Scientist: The target is a VRR-NUC domain-containing protein from Alphaproteobacteria. Its site spans several strands, neighbouring loops and a helix.

The target sequence: MAEGDLMRRLQKLASSLGARLFRQQVGMAWVGKVERGPGHFRLAAGDVVIRNARPFHAGFEGMSDLGGWVPVEITHDMIGSTVAVYAQVEVKENGRPTKEQTAWVDAVNNAGGRAGVARNEADLNQILWR

The starting design, a three-helix minibinder of 75 residues: SAEKEVRKALEELAEKYKGEKLLFTFLLSAISVLEKVVKAYKKAGKLTPKLEEGIAGNFMMNANQWVAYVEAQKQ

Co-folded model of the target and the binder:
Amino acid sequence: MAEGDLMRRLQKLASSLGARLFRQQVGMAWVGKVERGPGHFRLAAGDVVIRNARPFHAGFEGMSDLGGWVPVEITHDMIGSTVAVYAQVEVKENGRPTKEQTAWVDAVNNAGGRAGVARNEADLNQILWR
Amino acid sequence: SAEKEVRKALEELAEKYKGEKLLFTFLLSAISVLEKVVKAYKKAGKLTPKLEEGIAGNFMMNANQWVAYVEAQKQ
């Protein structure tokens, strides 16, 4: 089974359970003011205008393949609220994670995020919904 | 530093989107996790300016994507 197919399956499972995972790529992130475009712009659904944007390089050795959030229910006795937690999933059909990938997963988990290596849907469930 | 710049940007987004409960709590989680992972890499002697920017940018990219998602729901 191709790793791209596994990645799509994991994204589908995540979405079906209320999480959202995006394929993380090396590229540019944008810091600026999020606004609707000026009057001479036509924006499609989902488009965002970022004014005074500054680029930041995104990506590093060991970065997980999928990132996003997972809703986690607060289970205090009297409170049934939900929060979103930073999630990082390394997708690995075959082989072992690299040292850098393992270090990132460990760092995110230790910092209070939810991270791990997923080879299948069962792994993803254990990473996101411990 | 890149971590501080991104953390400030995430804080500004959190204030702007505090009415969007899940996005708001995600941004708070991202701010906390970003600070802690950068500290961990620094303590381990592994943090370079390039790595710090790539890590911080990863958090910002995830924030960019979720903001786009939320704004799409408001059409």

Colleague: All structures and binding effects here are computed predictions, not laboratory measurements. Each variant changes the template, meaning the best binder so far.

Scientist: Binder Glu53, in helix 3, lies against target His57 and hydrogen-bonds to its backbone. Suppose someone swaps in p.Glu53Asp. Is that an upgrade?

Colleague: No, a predicted downgrade. Aspartate only grazes target Phe56 and His57, and binder Gly54 loses its backbone bond to target Gly59. The shorter side chain probably cannot reach.

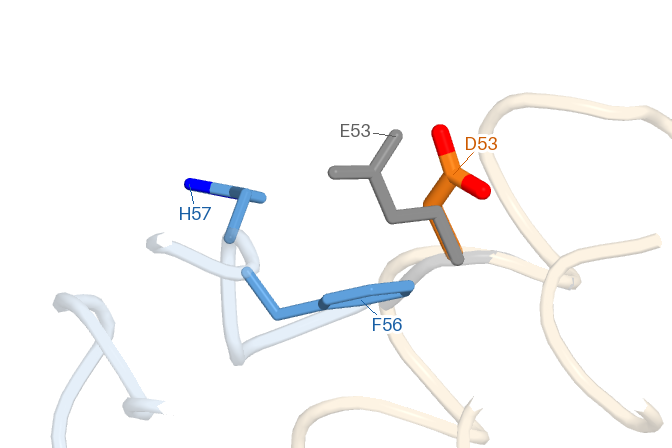
The p.Glu53Asp change beside target Phe56 and His57, with the old side chain gray, the new orange and target residues blue. Each close-up shows one of several predicted models, with close polar atoms joined by dashes; the text counts only contacts that most of the models share.

Scientist: Binder Glu5 touches target Phe56, Lys36 touches target Ala111, and Phe59 touches target Tyr86 and Trp104. Combining p.Glu5Arg, p.Lys36Arg and p.Phe59Tyr would impair recognition. True?

Colleague: True, predicted recognition is severely impaired. No reliable binding arrangement emerges, so contacts cannot assign blame.

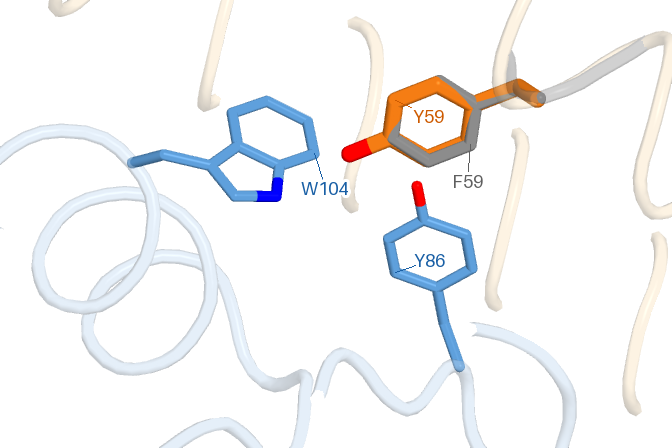
The p.Phe59Tyr change beside target Tyr86 and Trp104.

Scientist: Binder Ala68, late in helix 3, brushes target Gly46 and Val48. Does p.Ala68Ile compromise recognition?

Colleague: No, predicted recognition improves, and this becomes the template. Isoleucine finds no consistent partner, though binder Lys21 and Gln75 now reach target Thr82 and Gly46, respectively. Local contacts don't explain the gain.

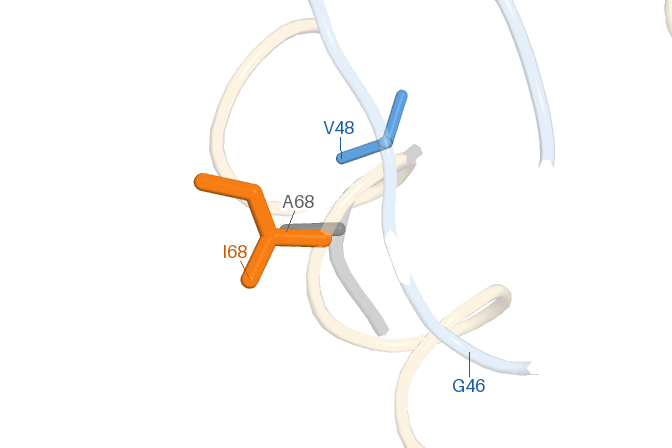
The p.Ala68Ile change beside target Gly46 and Val48.

Scientist: Binder Leu22, in helix 2, rests on target Trp69 and Ala84. After p.Leu22Phe, is binding more or less avid?

Colleague: Less avid, the prediction suggests. Phenylalanine keeps target Ala84 but trades Trp69 for Thr82. Perhaps the rigid ring fits less well than leucine.

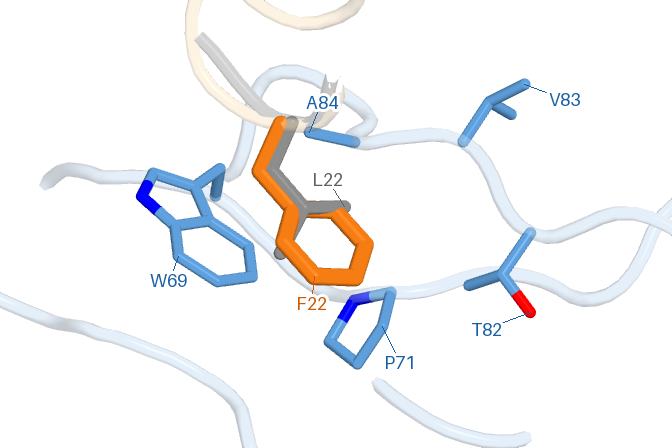
The p.Leu22Phe change beside target Trp69, Thr82 and Ala84.

Scientist: Binder Ala2 grazes target Phe56, Gly54 bonds to target Gly59's backbone, and Phe59 meets target Tyr86 and Trp104. Would p.Ala2Met, p.Gly54Glu and p.Phe59Ile together be an upgrade?

Colleague: No, a modelled downgrade. Methionine engages target Phe56, glutamate touches target Gly59 and Phe60 without the backbone bond, and isoleucine misses target Trp104. Either loss could matter.

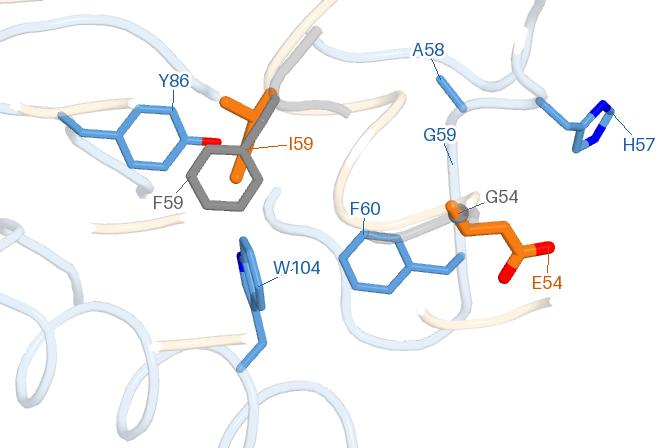
The p.Gly54Glu and p.Phe59Ile changes beside target Gly59, Phe60, Tyr86 and Trp104.

Scientist: Binder Asn58, in helix 3, hydrogen-bonds to target Gln24 and Tyr86 and touches target Phe60 and Met63. True or false: p.Asn58Val would impair recognition?

Colleague: False; predicted recognition improves, and valine joins the template. It keeps both hydrophobic partners, while binder Asn62 gains a hydrogen bond to target Tyr86. A nonpolar side chain plausibly suits this greasy patch better than an amide.

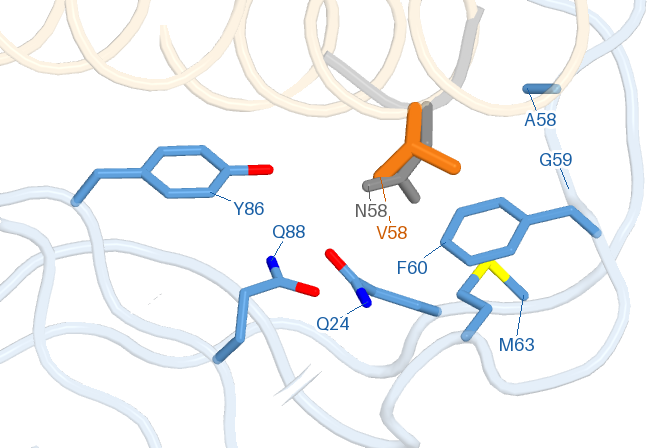
The p.Asn58Val change beside target Gln24, Phe60, Met63 and Tyr86.

Scientist: Binder Tyr41 bonds to target Trp104's backbone, Ile55 touches target Phe60 and Trp104, and Glu71 salt-bridges target Arg36. Do p.Tyr41Met, p.Ile55Met and p.Glu71Leu together compromise recognition?

Colleague: Yes, predicted recognition suffers. Binder Met55 keeps both partners, but Met41 disengages, and Leu71 contacts target Arg36 without pairing charges. The lost bond and salt bridge may contribute.

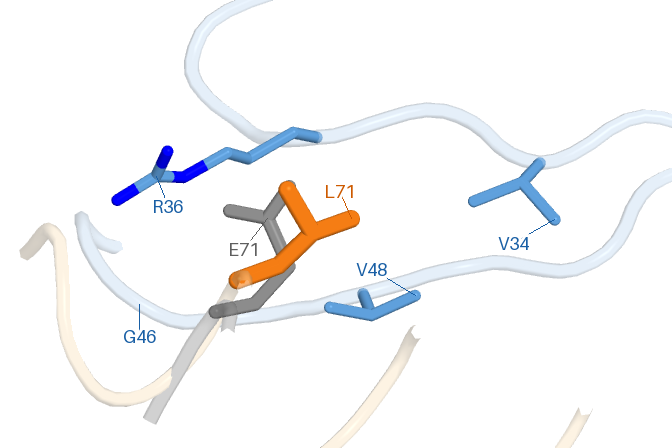
The p.Glu71Leu change beside target Arg36 and Val48.

Scientist: Binder Gly57 skims target Ala29, His57 and Ala58, Phe59 meets its aromatic pair, and Asn64 bonds to target Trp30's backbone. After p.Gly57Met, p.Phe59Gln and p.Asn64Leu, is binding more or less avid?

Colleague: Far less avid, as modelled, and the binder shifts. Glutamine hydrogen-bonds to target Tyr86 but loses Trp104; the other replacements make no lasting contact. Losing aromatic packing and a backbone bond together may unseat the helix.

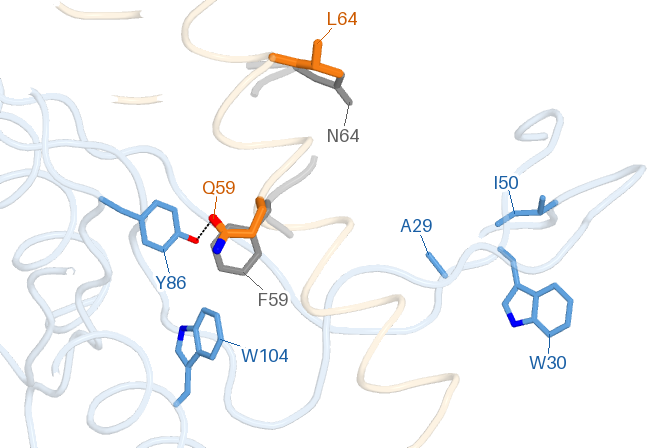
The p.Phe59Gln and p.Asn64Leu changes beside target Trp30, Tyr86 and Trp104.

Scientist: Binder Thr48 sits in a loop without a regular target partner. Suppose someone swaps in p.Thr48Asp. An upgrade?

Colleague: No, the prediction is more of a wash, so the template stands. Aspartate also lacks a partner, probably lying too far away to matter.

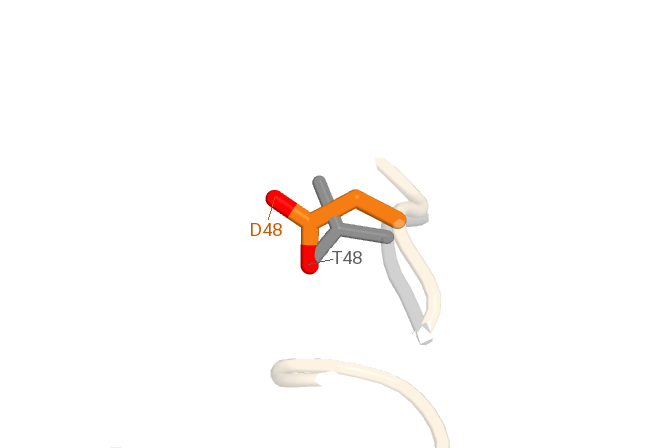
The p.Thr48Asp change, with no target residue close enough to draw.

Scientist: Binder Ala72, near helix 3's end, brushes target Gly46. Making p.Ala72Gly would impair recognition. True?

Colleague: Not true; predicted recognition stays steady, and the template keeps alanine. Glycine makes the same glancing contact, suggesting the methyl adds little.

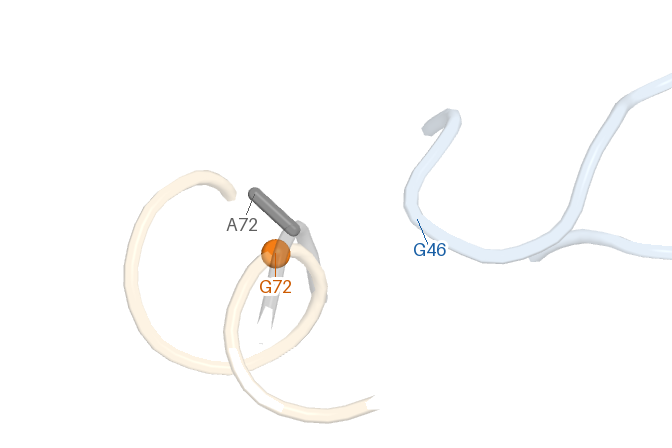
The p.Ala72Gly change beside target Gly46.

Scientist: Binder Leu13 touches target Val34, Gly57 skims the target's His57 loop, and Met60 covers target Ala29 and Val31. Do p.Leu13Trp, p.Gly57Phe and p.Met60Glu together compromise recognition?

Colleague: Yes, severely in the prediction. Phenylalanine reaches target Phe56, which binder Glu5 and Val6 lose, while tryptophan and glutamate hold no partners. Crowding and charge beside a nonpolar patch are possible causes.

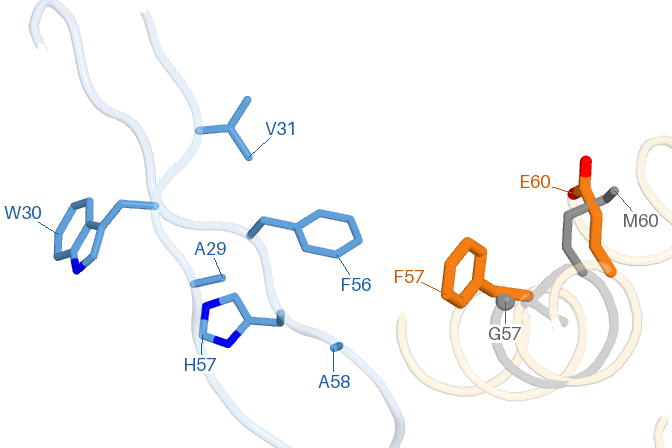
The p.Gly57Phe and p.Met60Glu changes beside target Ala29, Val31 and Phe56.

Scientist: Binder Ala2, at helix 1's start, grazes target Phe56. After p.Ala2Pro, is binding more or less avid?

Colleague: Apparently neither; computed binding looks unchanged, and the template stays. Proline leans on target Phe56 and is probably tolerated because helix beginnings accommodate its ring.

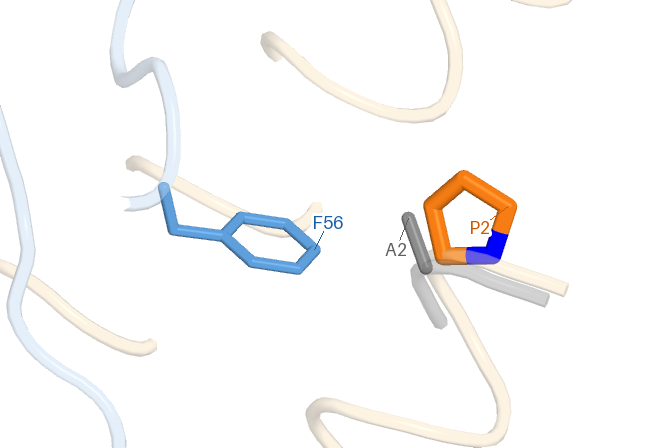
The p.Ala2Pro change beside target Phe56.

Scientist: Binder Phe26, in helix 2, contacts target Trp69 and Tyr86. Would swapping in p.Phe26Ser be an upgrade?

Colleague: No, a predicted wash, and it isn't kept. Serine retains only target Trp69. Gains elsewhere, including a salt bridge from binder Glu20 to target Arg36, may compensate.

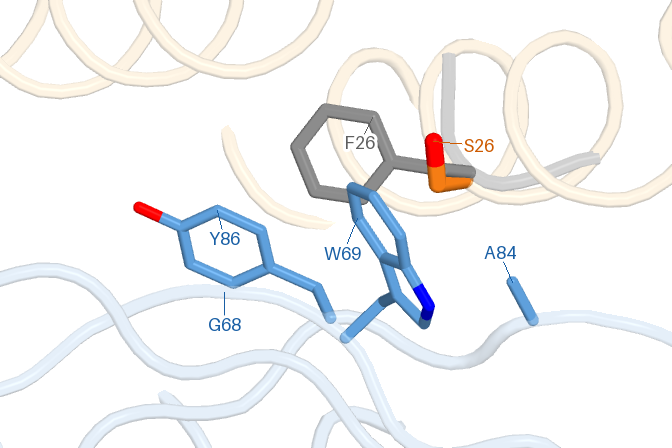
The p.Phe26Ser change beside target Trp69 and Tyr86.

Scientist: Binder Phe59, in helix 3, nestles against target Tyr86 and Trp104. On its own, p.Phe59Tyr would impair recognition. True?

Colleague: True, predicted recognition falls sharply. Tyrosine keeps both partners, but binder Ser29 and Ala30 lose packing against target Val85 and Tyr86, respectively. The added hydroxyl may be hard to bury here.

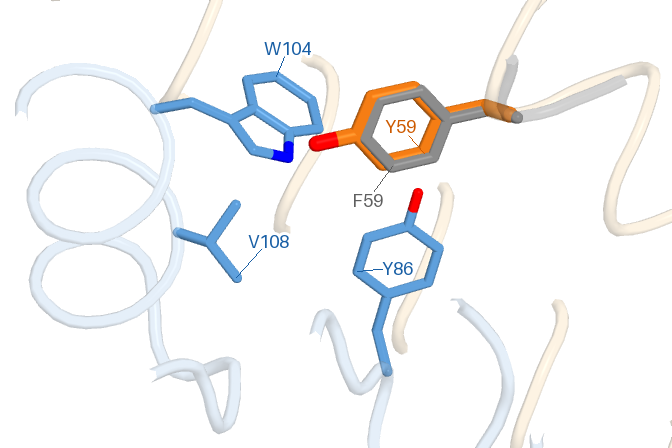
The p.Phe59Tyr change beside target Tyr86, Trp104 and Val108.

Scientist: Binder Ala30 touches target Tyr86, Ile55 meets target Phe60 and Trp104, and Met60 covers target Ala29 and Val31. Do p.Ala30Tyr, p.Ile55Leu and p.Met60Phe together compromise recognition?

Colleague: Yes, modelled recognition is badly compromised. Tyrosine adds a bond to target Gly68's backbone, leucine keeps its partners, and phenylalanine loses target Ala29. Binder helix 1 sheds contacts too, perhaps because the new rings crowd the interface.

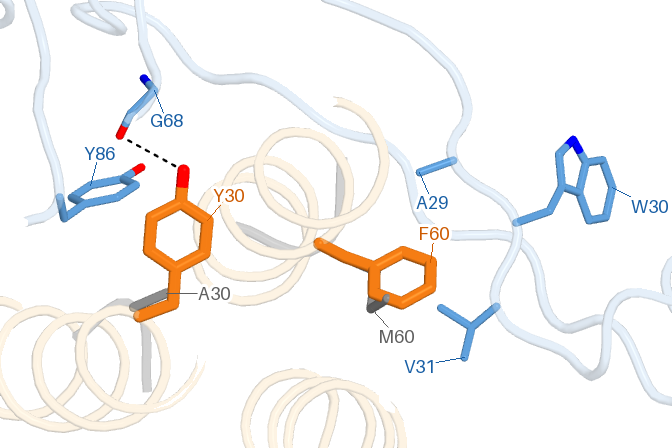
The p.Met60Phe and p.Ala30Tyr changes beside target Ala29, Val31, Gly68 and Tyr86.

Scientist: Binder Ala30 touches target Tyr86, Trp66 lies against target Arg20, Phe22 and Trp69, and binder Ala72 brushes target Gly46. After p.Ala30Ile, p.Trp66Gly and p.Ala72Lys, is binding more or less avid?

Colleague: More avid, the prediction suggests, and all three enter the template. Isoleucine rests on target Tyr86 and lysine on target Gly46, while glycine makes little contact. Binder Lys16 and Glu20 engage target Arg36. Redistributed bulk may improve seating, but no single change can take credit.

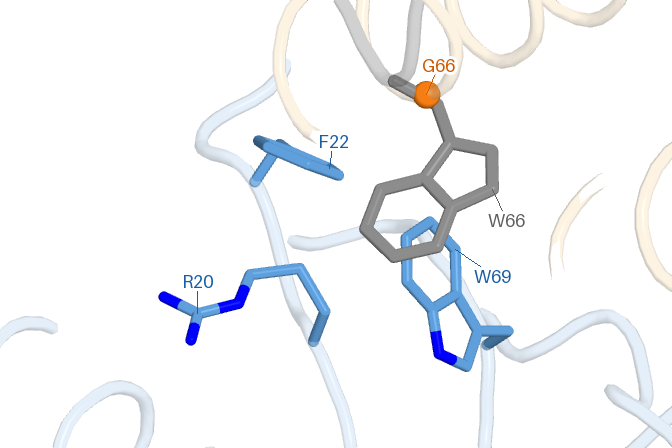
The p.Trp66Gly change beside target Arg20, Phe22 and Trp69.

Scientist: Binder Lys16 hydrogen-bonds with target Val34 and Arg36, binder Glu53 with target His57, and Lys72 touches target Gly46. Suppose someone combines p.Lys16Tyr, p.Glu53Arg and p.Lys72Arg. An upgrade?

Colleague: No, a predicted downgrade. Binder Tyr16 merely touches target Val34, Arg53 keeps only target Phe56, and Arg72 scarcely reaches target Gly46. The missing hydrogen bonds are a plausible cause.

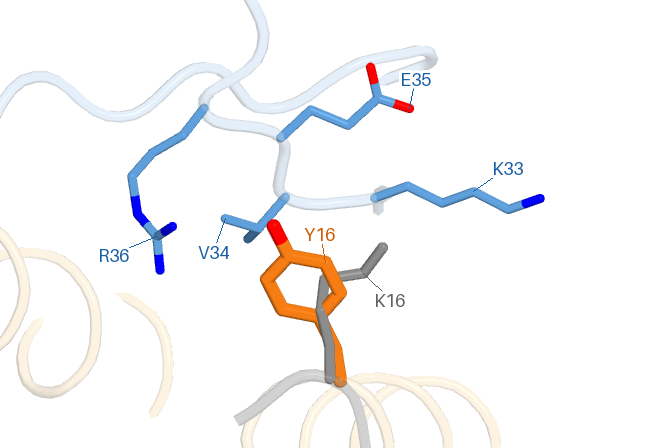
The p.Lys16Tyr change beside target Val34 and Arg36.

Scientist: Binder Val33 touches target Tyr86 and Ala111, Met61 meets target Gln24 and Ala58, and Asn62 hydrogen-bonds to target Gln24 and Tyr86. Combining p.Val33Thr, p.Met61Gln and p.Asn62Gln would impair recognition. True?

Colleague: True, the computed impairment is large. Threonine loses target Ala111, although the glutamines add hydrogen bonds to target Met28, Gly67 and Gln88. Those bonds may not repay the cost of stripping water from polar groups.

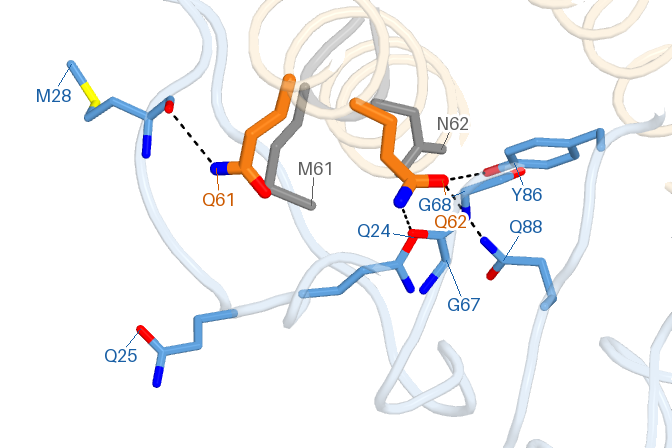
The p.Asn62Gln and p.Met61Gln changes beside target Gln24, Met28, Gly67, Tyr86 and Gln88.

Scientist: Binder Tyr17 touches target Val34 and Arg36, Lys21 has no settled partner, and Tyr69 hydrogen-bonds to target Arg20. Do p.Tyr17Met, p.Lys21Arg and p.Tyr69Phe together compromise recognition?

Colleague: Yes, predicted recognition drops steeply. Methionine loses target Val34, arginine only skims the surface, and phenylalanine keeps its packing against target Arg20, Phe22 and Trp69 without the bond. Either tyrosine could matter.

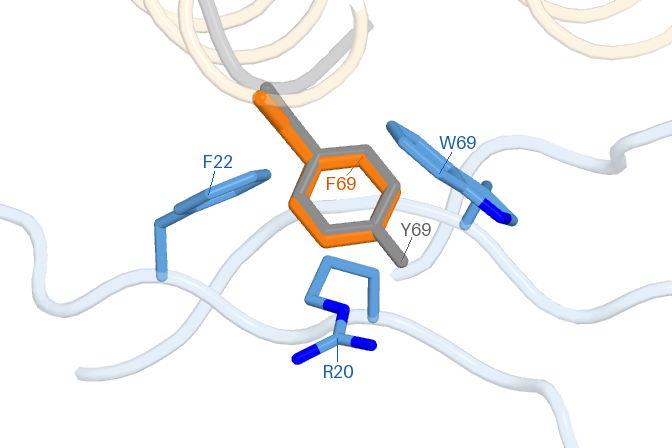
The p.Tyr69Phe change beside target Arg20, Phe22 and Trp69.

Scientist: Which design is best overall?

Colleague: The template carrying p.Ala30Ile, p.Asn58Val, p.Trp66Gly, p.Ala68Ile and p.Ala72Lys. It is predicted to be far better than the start, with a confidently modelled interface.

Its sequence: SAEKEVRKALEELAEKYKGEKLLFTFLLSIISVLEKVVKAYKKAGKLTPKLEEGIAGVFMMNANQGVIYVEKQKQ

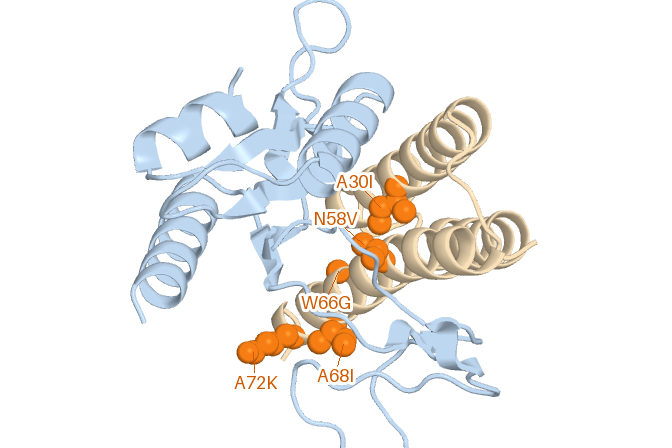
The final complex, with the target pale blue, the binder pale orange and side chains differing from the start as orange spheres.

Scientist: What does this target want from a binder?

Colleague: The predictions favor a nonpolar centre: binder Phe59 against target Tyr86 and Trp104, and binder Val58 against target Phe60 and Met63. Single changes also support binder Leu22, Ile68 and a glutamate at 53, long enough to reach target His57's backbone.

Combined changes give less certain support to hydrophobic binder Ile30, Val33, Met60 and Met61, and to hydrogen bonding by Lys16, Gly54, Asn62, Asn64 and Tyr69. Binder positions 2, 26, 48 and 72 show some tolerance.

Above all, the predictions favor avoiding a hydroxyl on binder Phe59. They also discourage phenylalanine at 22, aspartate at 53 and, more tentatively, trading hydrophobic packing for extra hydrogen bonds.